# An antibody Fv against a spirochaete MoaD/ThiS family protein

The target is a MoaD/ThiS family protein, or possibly one domain of it, from an unclassified member of the Spirochaetota. The site spans helical and loop segments and is rich in arginine, with a tryptophan and a glutamate among the basic side chains.

Target sequence: MRREINITIKYYSGIARELGLEGYDSAKGVVLTVRAGTRLRTVLRRAGLRRLARYSYFRGGERISAWRVLKDRDEVSCLKPSGGG

Starting Fv: VH: DVQLQESGPSLVKPSQTLSLTCSVTGDSIANKDWSWIRKFPGNRLEYMGYVDVDDETLYNPSLKSRISITRDTSKNQYYLDLNSVTTEDTATYYCANAPLEYWGQGTLVTVSA VL: DIVLTQSPATLSVTPGNSVSLSCRASQSVSDDLHWYQQKSHESPRLLIKYASSRESGIPSRFRGRGRGTRFRLSINSVETEDFGMYFCQQLLQEPFTFGGGTKLEIK

Backbone model:
Amino acid sequence: MRREINITIKYYSGIARELGLEGYDSAKGVVLTVRAGTRLRTVLRRAGLRRLARYSYFRGGERISAWRVLKDRDEVSCLKPSGGG
Amino acid sequence: DVQLQESGPSLVKPSQTLSLTCSVTGDSIANKDWSWIRKFPGNRLEYMGYVDVDDETLYNPSLKSRISITRDTSKNQYYLDLNSVTTEDTATYYCANAPLEYWGQGTLVTVSA
Amino acid sequence: DIVLTQSPATLSVTPGNSVSLSCRASQSVSDDLHWYQQKSHESPRLLIKYASSRESGIPSRFRGRGRGTRFRLSINSVETEDFGMYFCQQLLQEPFTFGGGTKLEIK
């Protein structure tokens, strides 16, 4: 059986509203249970995000790409960057 | 067992369009993202771009006006078109998944008059 | 563009000795730096992902380390099947870029 992990996605720059997330609490983010080995881009696409290269993603204060494999207890921030992408 | 195989012409004349096919077996292309990469004489590698599960593309800006990557999920194939080639486009072309875990065998394309 | 500079360009080594290959990035790529091997007449093969994680099936004599702008690939006790080209690549920022490669050859 594949192990499951818990992650948190925090949306900034109005992205949660654009995704239509009802009851979104920016202090908590969206908490998800996913299979171990899931990439960030899979989670974001399931949430309805498109053109993933035009966003910036951060984990623990470091920039990461959407290709990143998620780890248990990851908290990822998703923003629209100022300046091109 | 995912396998990728490039196919297309080995010789293309300058100003023509270079068109390659990547045939994928062992998995459906509909659920993954797929890349093209090339290796120039002298061992320089260039990431050319990808097409994703939603048919969105990302291209290397150095190629943006000349490159097109498309797919046909019914044939389990994806394609590279590179317009207006010159001798500087002579390279070995590889297909691969993104993020480059599985590579095809590569096909040498020579651009010569 | 993020430029990846590999050194040395060529490394001559007797089998059984150990080597270290360098990759430097023009700006931080965090740990989003990956290593590939390409032997003559073969396709590139992924060795190390995310600076230090060996891909399945890669021998333990291959070890990657680094973060930010400085990365190394070590090969302990080089074997004859290890000769070929080694490339680093970043996947943090588009356009994705490769280093110029290090050729590992028999001394």

All structures here are models, and every effect on binding is a computed judgment rather than a measurement. Numbering is sequential along each chain. Binder residues are marked VH or VL, and unmarked residues are the target's.

## The light-chain loops and CDR-H2

The first mutant is VL S30R/L92H. VL Ser30 hydrogen-bonds to Glu62, and VL Leu92 rests against Arg63 and Ile64. Compared with the starting design, the pair is predicted to reduce affinity sharply. The model cannot place this mutant reliably. Adding an arginine near Arg63 or losing the leucine's nonpolar surface could be responsible.

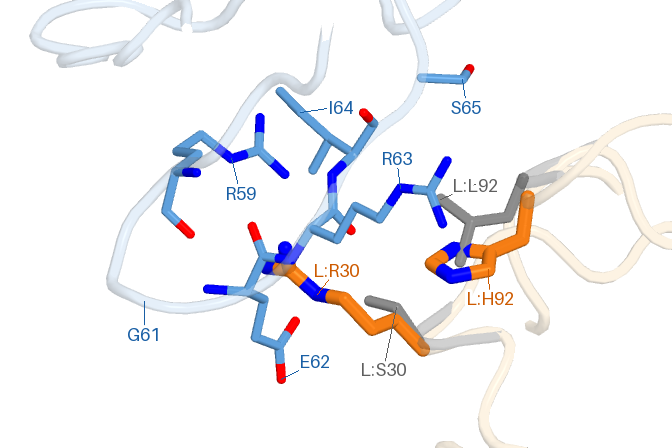
VL S30R/L92H laid onto the earlier pose near Glu62, Arg63 and Ile64, with old side chains gray, new ones orange and target residues blue. The close-ups each come from a single predicted structure, whose polar contacts are dashed; a bond that most other predictions lack is treated as absent in the text.

Next, VH V53I/VL Y50F alters a valine lying against Arg45 and a tyrosine lying against Arg68. Binding-wise, the mutant is predicted to be impaired. VL Phe50 still meets Arg68, but VH Ile53 finds no consistent partner. The lost Arg45 contact may matter, as may the missing hydroxyl.

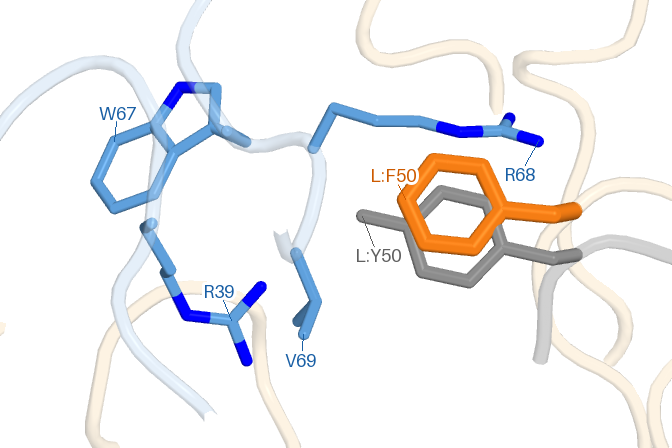
VL Y50F with Arg39, Trp67 and Arg68.

VL S30Y replaces the serine that hydrogen-bonds to Glu62. In this model, it appears to leave the Fv better at binding, and it is carried forward. The tyrosine lies across Glu62 and Arg63, while VH Glu56 gains contact with Arg50. The ring probably helps by covering more of these long side chains.

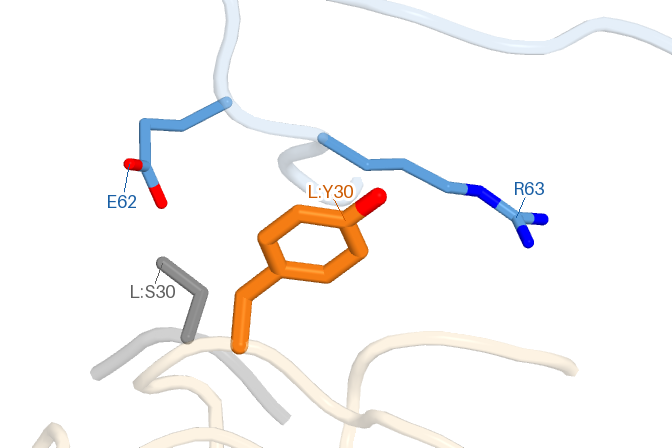
VL S30Y with Glu62 and Arg63.

## Around Arg41, Arg45 and Arg68

VH D33H changes a CDR-H1 aspartate that forms salt bridges with Arg41 and Arg45 and touches Trp67. By the model's account, it compromises binding severely. No dependable pose emerges. Histidine removes the negative charge and adds bulk, so it may fit poorly between the arginines and the tryptophan.

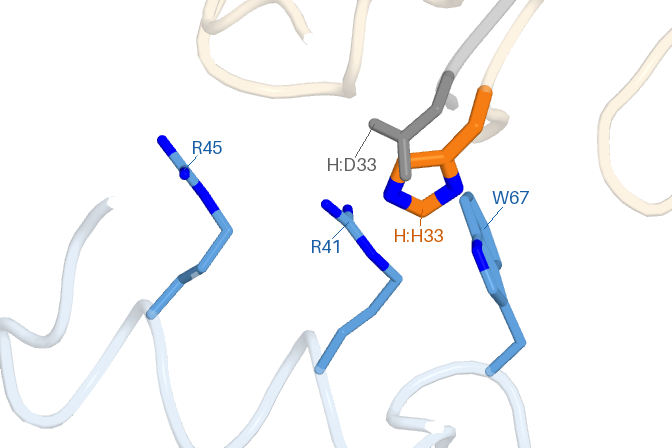
VH D33H with Arg41, Arg45 and Trp67.

In VL D32E/Y50E, the original aspartate only grazes Ser65 and the tyrosine rests on Arg68. Applied to the best design so far, the pair is predicted to favor binding, and both mutations stay. VL Glu32 contacts Ile64 and hydrogen-bonds to the backbone and side chain of Ser65. Both glutamates form salt bridges with Arg68, and VL Leu91 now meets Trp67. Longer reach and complementary charge are plausible reasons, though the shares of the two mutations are unknown.

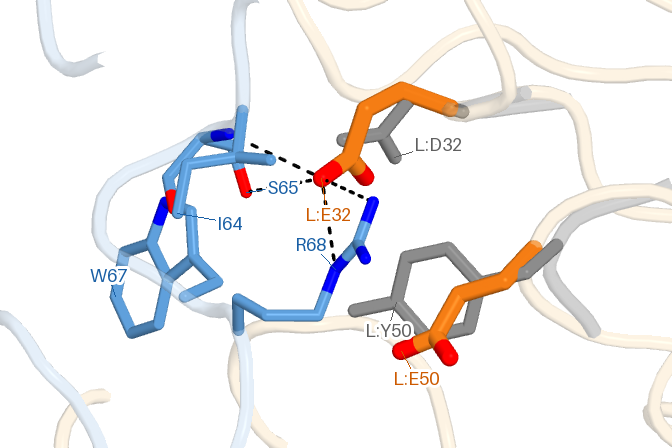
VL D32E/Y50E with Ile64, Ser65, Trp67 and Arg68.

VL Y30D/E94K replaces the tyrosine over Glu62 and Arg63 and a glutamate touching Ala53. Against the best design so far, it is predicted to reduce affinity greatly. VL Asp30 pairs with Arg59 and Arg68, VL Lys94 hardly reaches Ala53, and VL Lys49 ends up near the like-charged Arg39. The Fv seems to shift, and reversing a charge against so basic a surface may outweigh the new salt bridges.

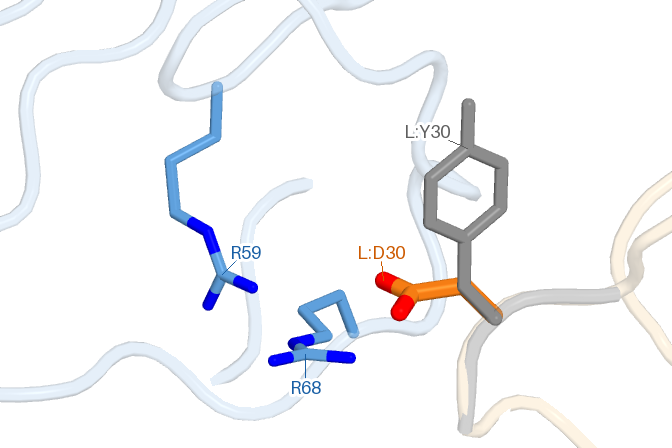
VL Y30D with Arg59 and Arg68, the old binder laid onto the new pose.

VH D33G/E56D alters the aspartate contacting Arg41 and Trp67, and a glutamate that touches Arg50 and hydrogen-bonds to the Arg51 backbone. Predicted binding is badly impaired. VH Gly33 scarcely touches Arg41, VH Asp56 pairs with Arg45 instead of its former partners, and VH Pro99 loses Arg39. Either shortened residue could loosen the heavy chain's hold.

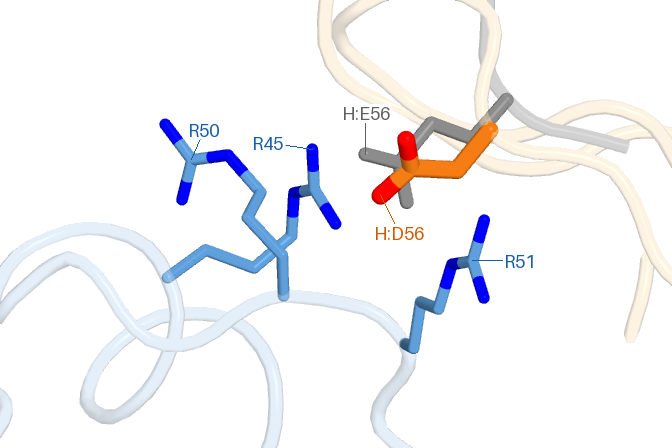
VH E56D with Arg45, Arg50 and Arg51.

## The heavy-chain face and VL position 31

VH V53Q/D54W changes the valine on Arg45 and an aspartate salt-bridged to Arg50. In this model, the pair appears to make the Fv a better binder, and it becomes the best design so far. VH Gln53 only brushes Thr42, whereas VH Trp54 spreads over Thr42, Arg45 and Arg46. VH Glu56 adds a salt bridge with Arg45 and contact with Arg51. An indole suits arginine's flat, charged end and aliphatic stem, which may explain the gain, although it is not tested alone.

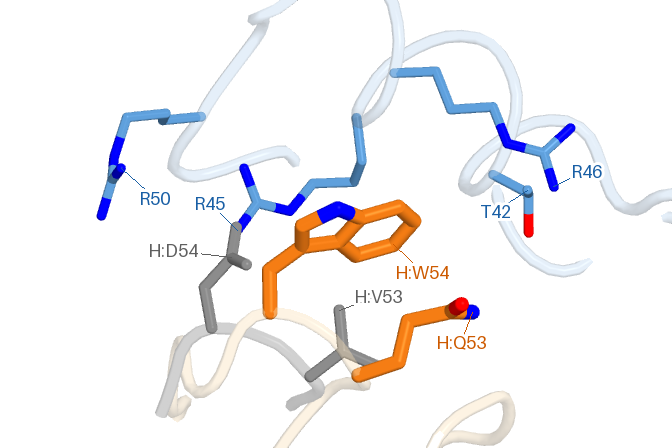
VH V53Q/D54W with Thr42, Arg45, Arg46 and Arg50.

VH Y50N/P99M replaces two residues that touch Trp67. The tyrosine also lies against Arg41 and hydrogen-bonds to it, and the proline meets Arg39. The calculation suggests that binding is heavily compromised. VH Asn50 keeps only a faint touch on Trp67, and VH Met99 holds Trp67 but loses Arg39. Removing both rings probably leaves this patch less snugly covered.

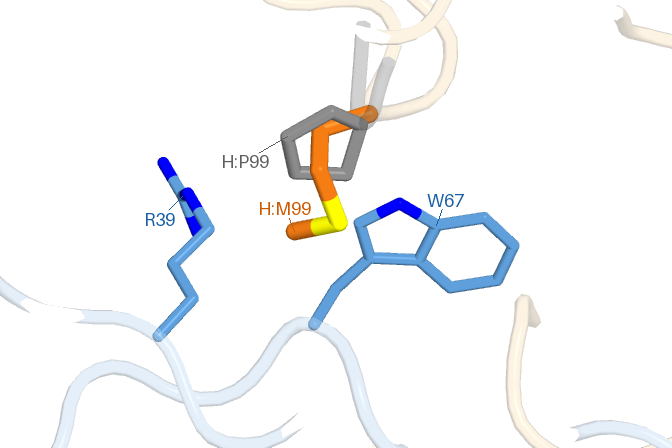
VH P99M with Arg39 and Trp67.

VH D33S/VL D31E changes the aspartate contacting Arg41 and Trp67, and another that pairs with Arg68. Applied to the best design so far, the combination is predicted to be binding-neutral and is not adopted. VL Glu31 keeps its salt bridge, while VH Ser33 retains only Trp67. Given the histidine and glycine mutants, a small side chain may matter more than charge at VH position 33, at least in this background.

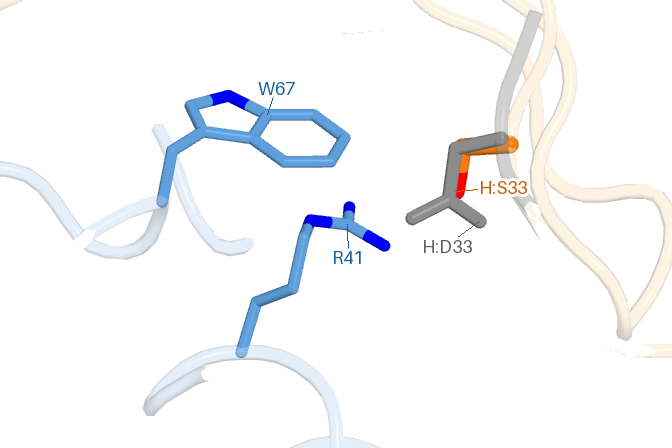
VH D33S with Arg41 and Trp67.

VH Y50F/VL D31P removes the hydroxyl bonded to Arg41 and the aspartate paired with Arg68. Relative to the best design so far, it is predicted to reduce affinity. VH Phe50 still lies against Arg41 and Trp67, but VL Pro31 makes only glancing contacts. VL Tyr30 loses Arg63, and the framework residue VL Arg67 loses its salt bridge with Glu62. Proline may distort CDR-L1 as well as removing a charge.

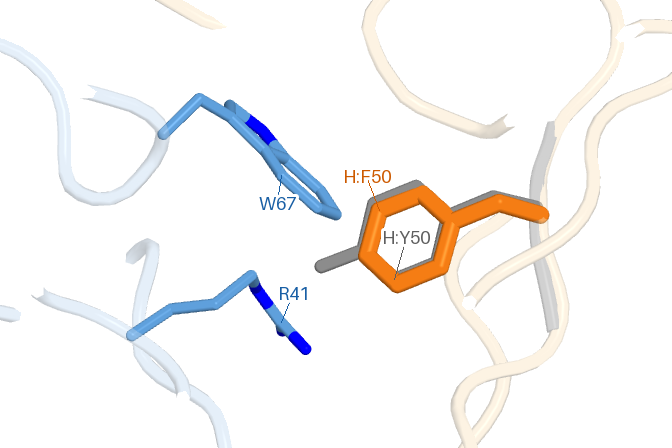
VH Y50F with Arg41 and Trp67.

VH Y50F/E56L combines the same hydroxyl removal with replacement of the glutamate that pairs with Arg45 and Arg50 and bonds to the Arg51 backbone. Modelled binding is strongly impaired. VH Phe50 stays on Arg41 and Trp67. VH Leu56 touches Arg45 and Arg50 but cannot supply the glutamate's polar bonds, a likely source of the loss.

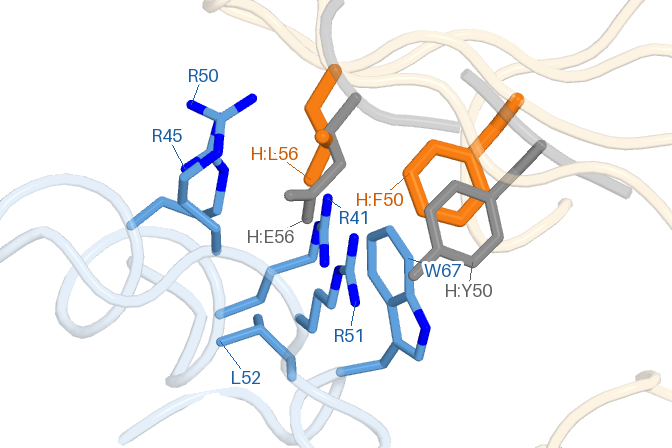
VH Y50F/E56L with Arg41, Arg45, Arg50, Arg51 and Trp67.

## Aromatic residues near Arg63 and Trp67

VL Y30S returns the tyrosine over Glu62 and Arg63 to serine. In this model, the Fv appears no better or worse at binding, and the tyrosine stays. The serine now hydrogen-bonds to the Arg63 backbone. The ring's earlier advantage seems to depend on context, perhaps fading once other contacts secure the pose.

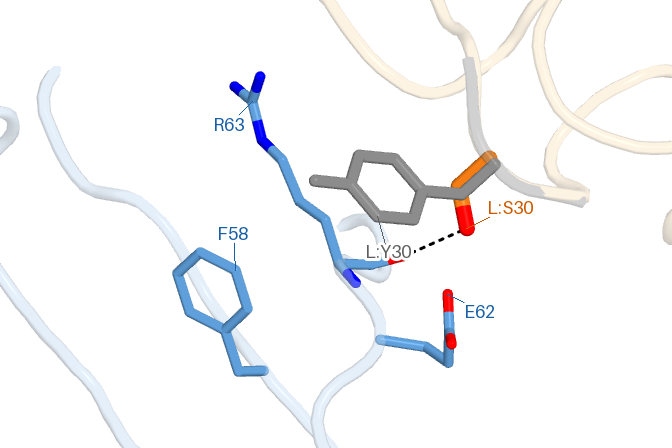
VL Y30S with Phe58, Glu62 and Arg63.

VH Y50F alone tests the tyrosine that bonds to Arg41 and lies against it and Trp67. Computationally, it appears neutral, and it is not kept. The ring holds both partners, although VH Glu56 loses its Arg45 salt bridge and VL Phe96 loses Trp67. The hydroxyl thus looks dispensable, which points to VL D31P and VH E56L as the main liabilities in the double mutants.

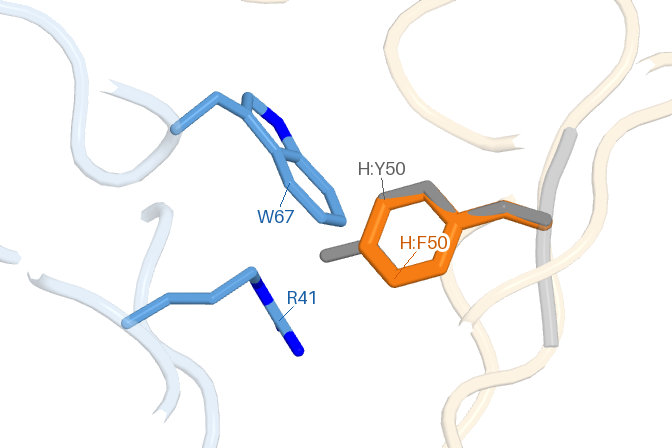
VH Y50F with Arg41 and Trp67.

VL F96R replaces a CDR-L3 phenylalanine resting on Trp67. Applied to the best design so far, it is predicted to favor binding and is retained. Yet VL Arg96 only skims Trp67, and VH Glu56 loses its salt bridge with Arg45. The contacts do not explain this gain.

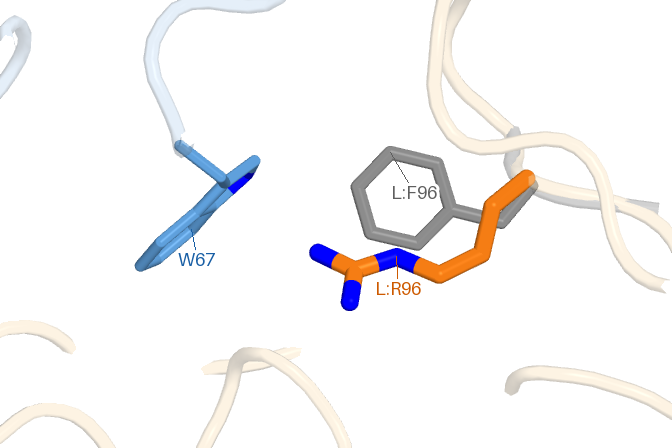
VL F96R with Trp67.

## What the target wants

The best design overall carries VH V53Q/D54W and VL S30Y/D32E/Y50E/F96R. It is predicted to bind far better than the start, with a confidently modelled interface.

Final Fv: VH: DVQLQESGPSLVKPSQTLSLTCSVTGDSIANKDWSWIRKFPGNRLEYMGYVDQWDETLYNPSLKSRISITRDTSKNQYYLDLNSVTTEDTATYYCANAPLEYWGQGTLVTVSA VL: DIVLTQSPATLSVTPGNSVSLSCRASQSVYDELHWYQQKSHESPRLLIKEASSRESGIPSRFRGRGRGTRFRLSINSVETEDFGMYFCQQLLQEPRTFGGGTKLEIK

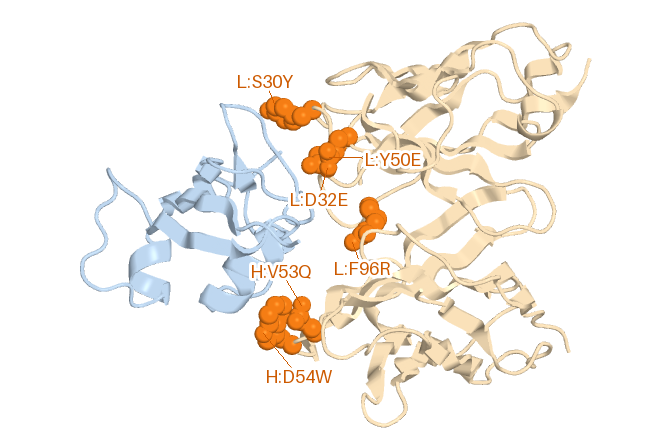
The final complex, with the target pale blue, the binder pale orange and side chains that differ from the start as orange spheres.

The predictions favor acidic side chains facing the target's arginines. VL Asp31, Glu32 and Glu50 gather around Arg68, and glutamate also appears acceptable at VL position 31. VH Asp33 and Asp52 meet Arg41, and VH Glu101 meets Arg39. VH position 56 seems to need glutamate's length and charge to engage Arg50 and the Arg51 backbone.

They also favor rings on the exposed side chains: tyrosine or phenylalanine at VH position 50 against Arg41 and Trp67, VH Pro99 against Arg39 and Trp67, and VH Trp54, introduced with Gln53, over the helix at Thr42 and Arg45. VH position 33 is best kept small and polar, while VL position 30 accepts tyrosine or serine.

The models argue against histidine at VH position 33, leucine at VH position 56 and proline at VL position 31. Mutants adding positive charge at VL position 30 or 94 also fare poorly, though each carries another mutation, and the predicted gain from VL Arg96 shows that basic residues are not excluded everywhere.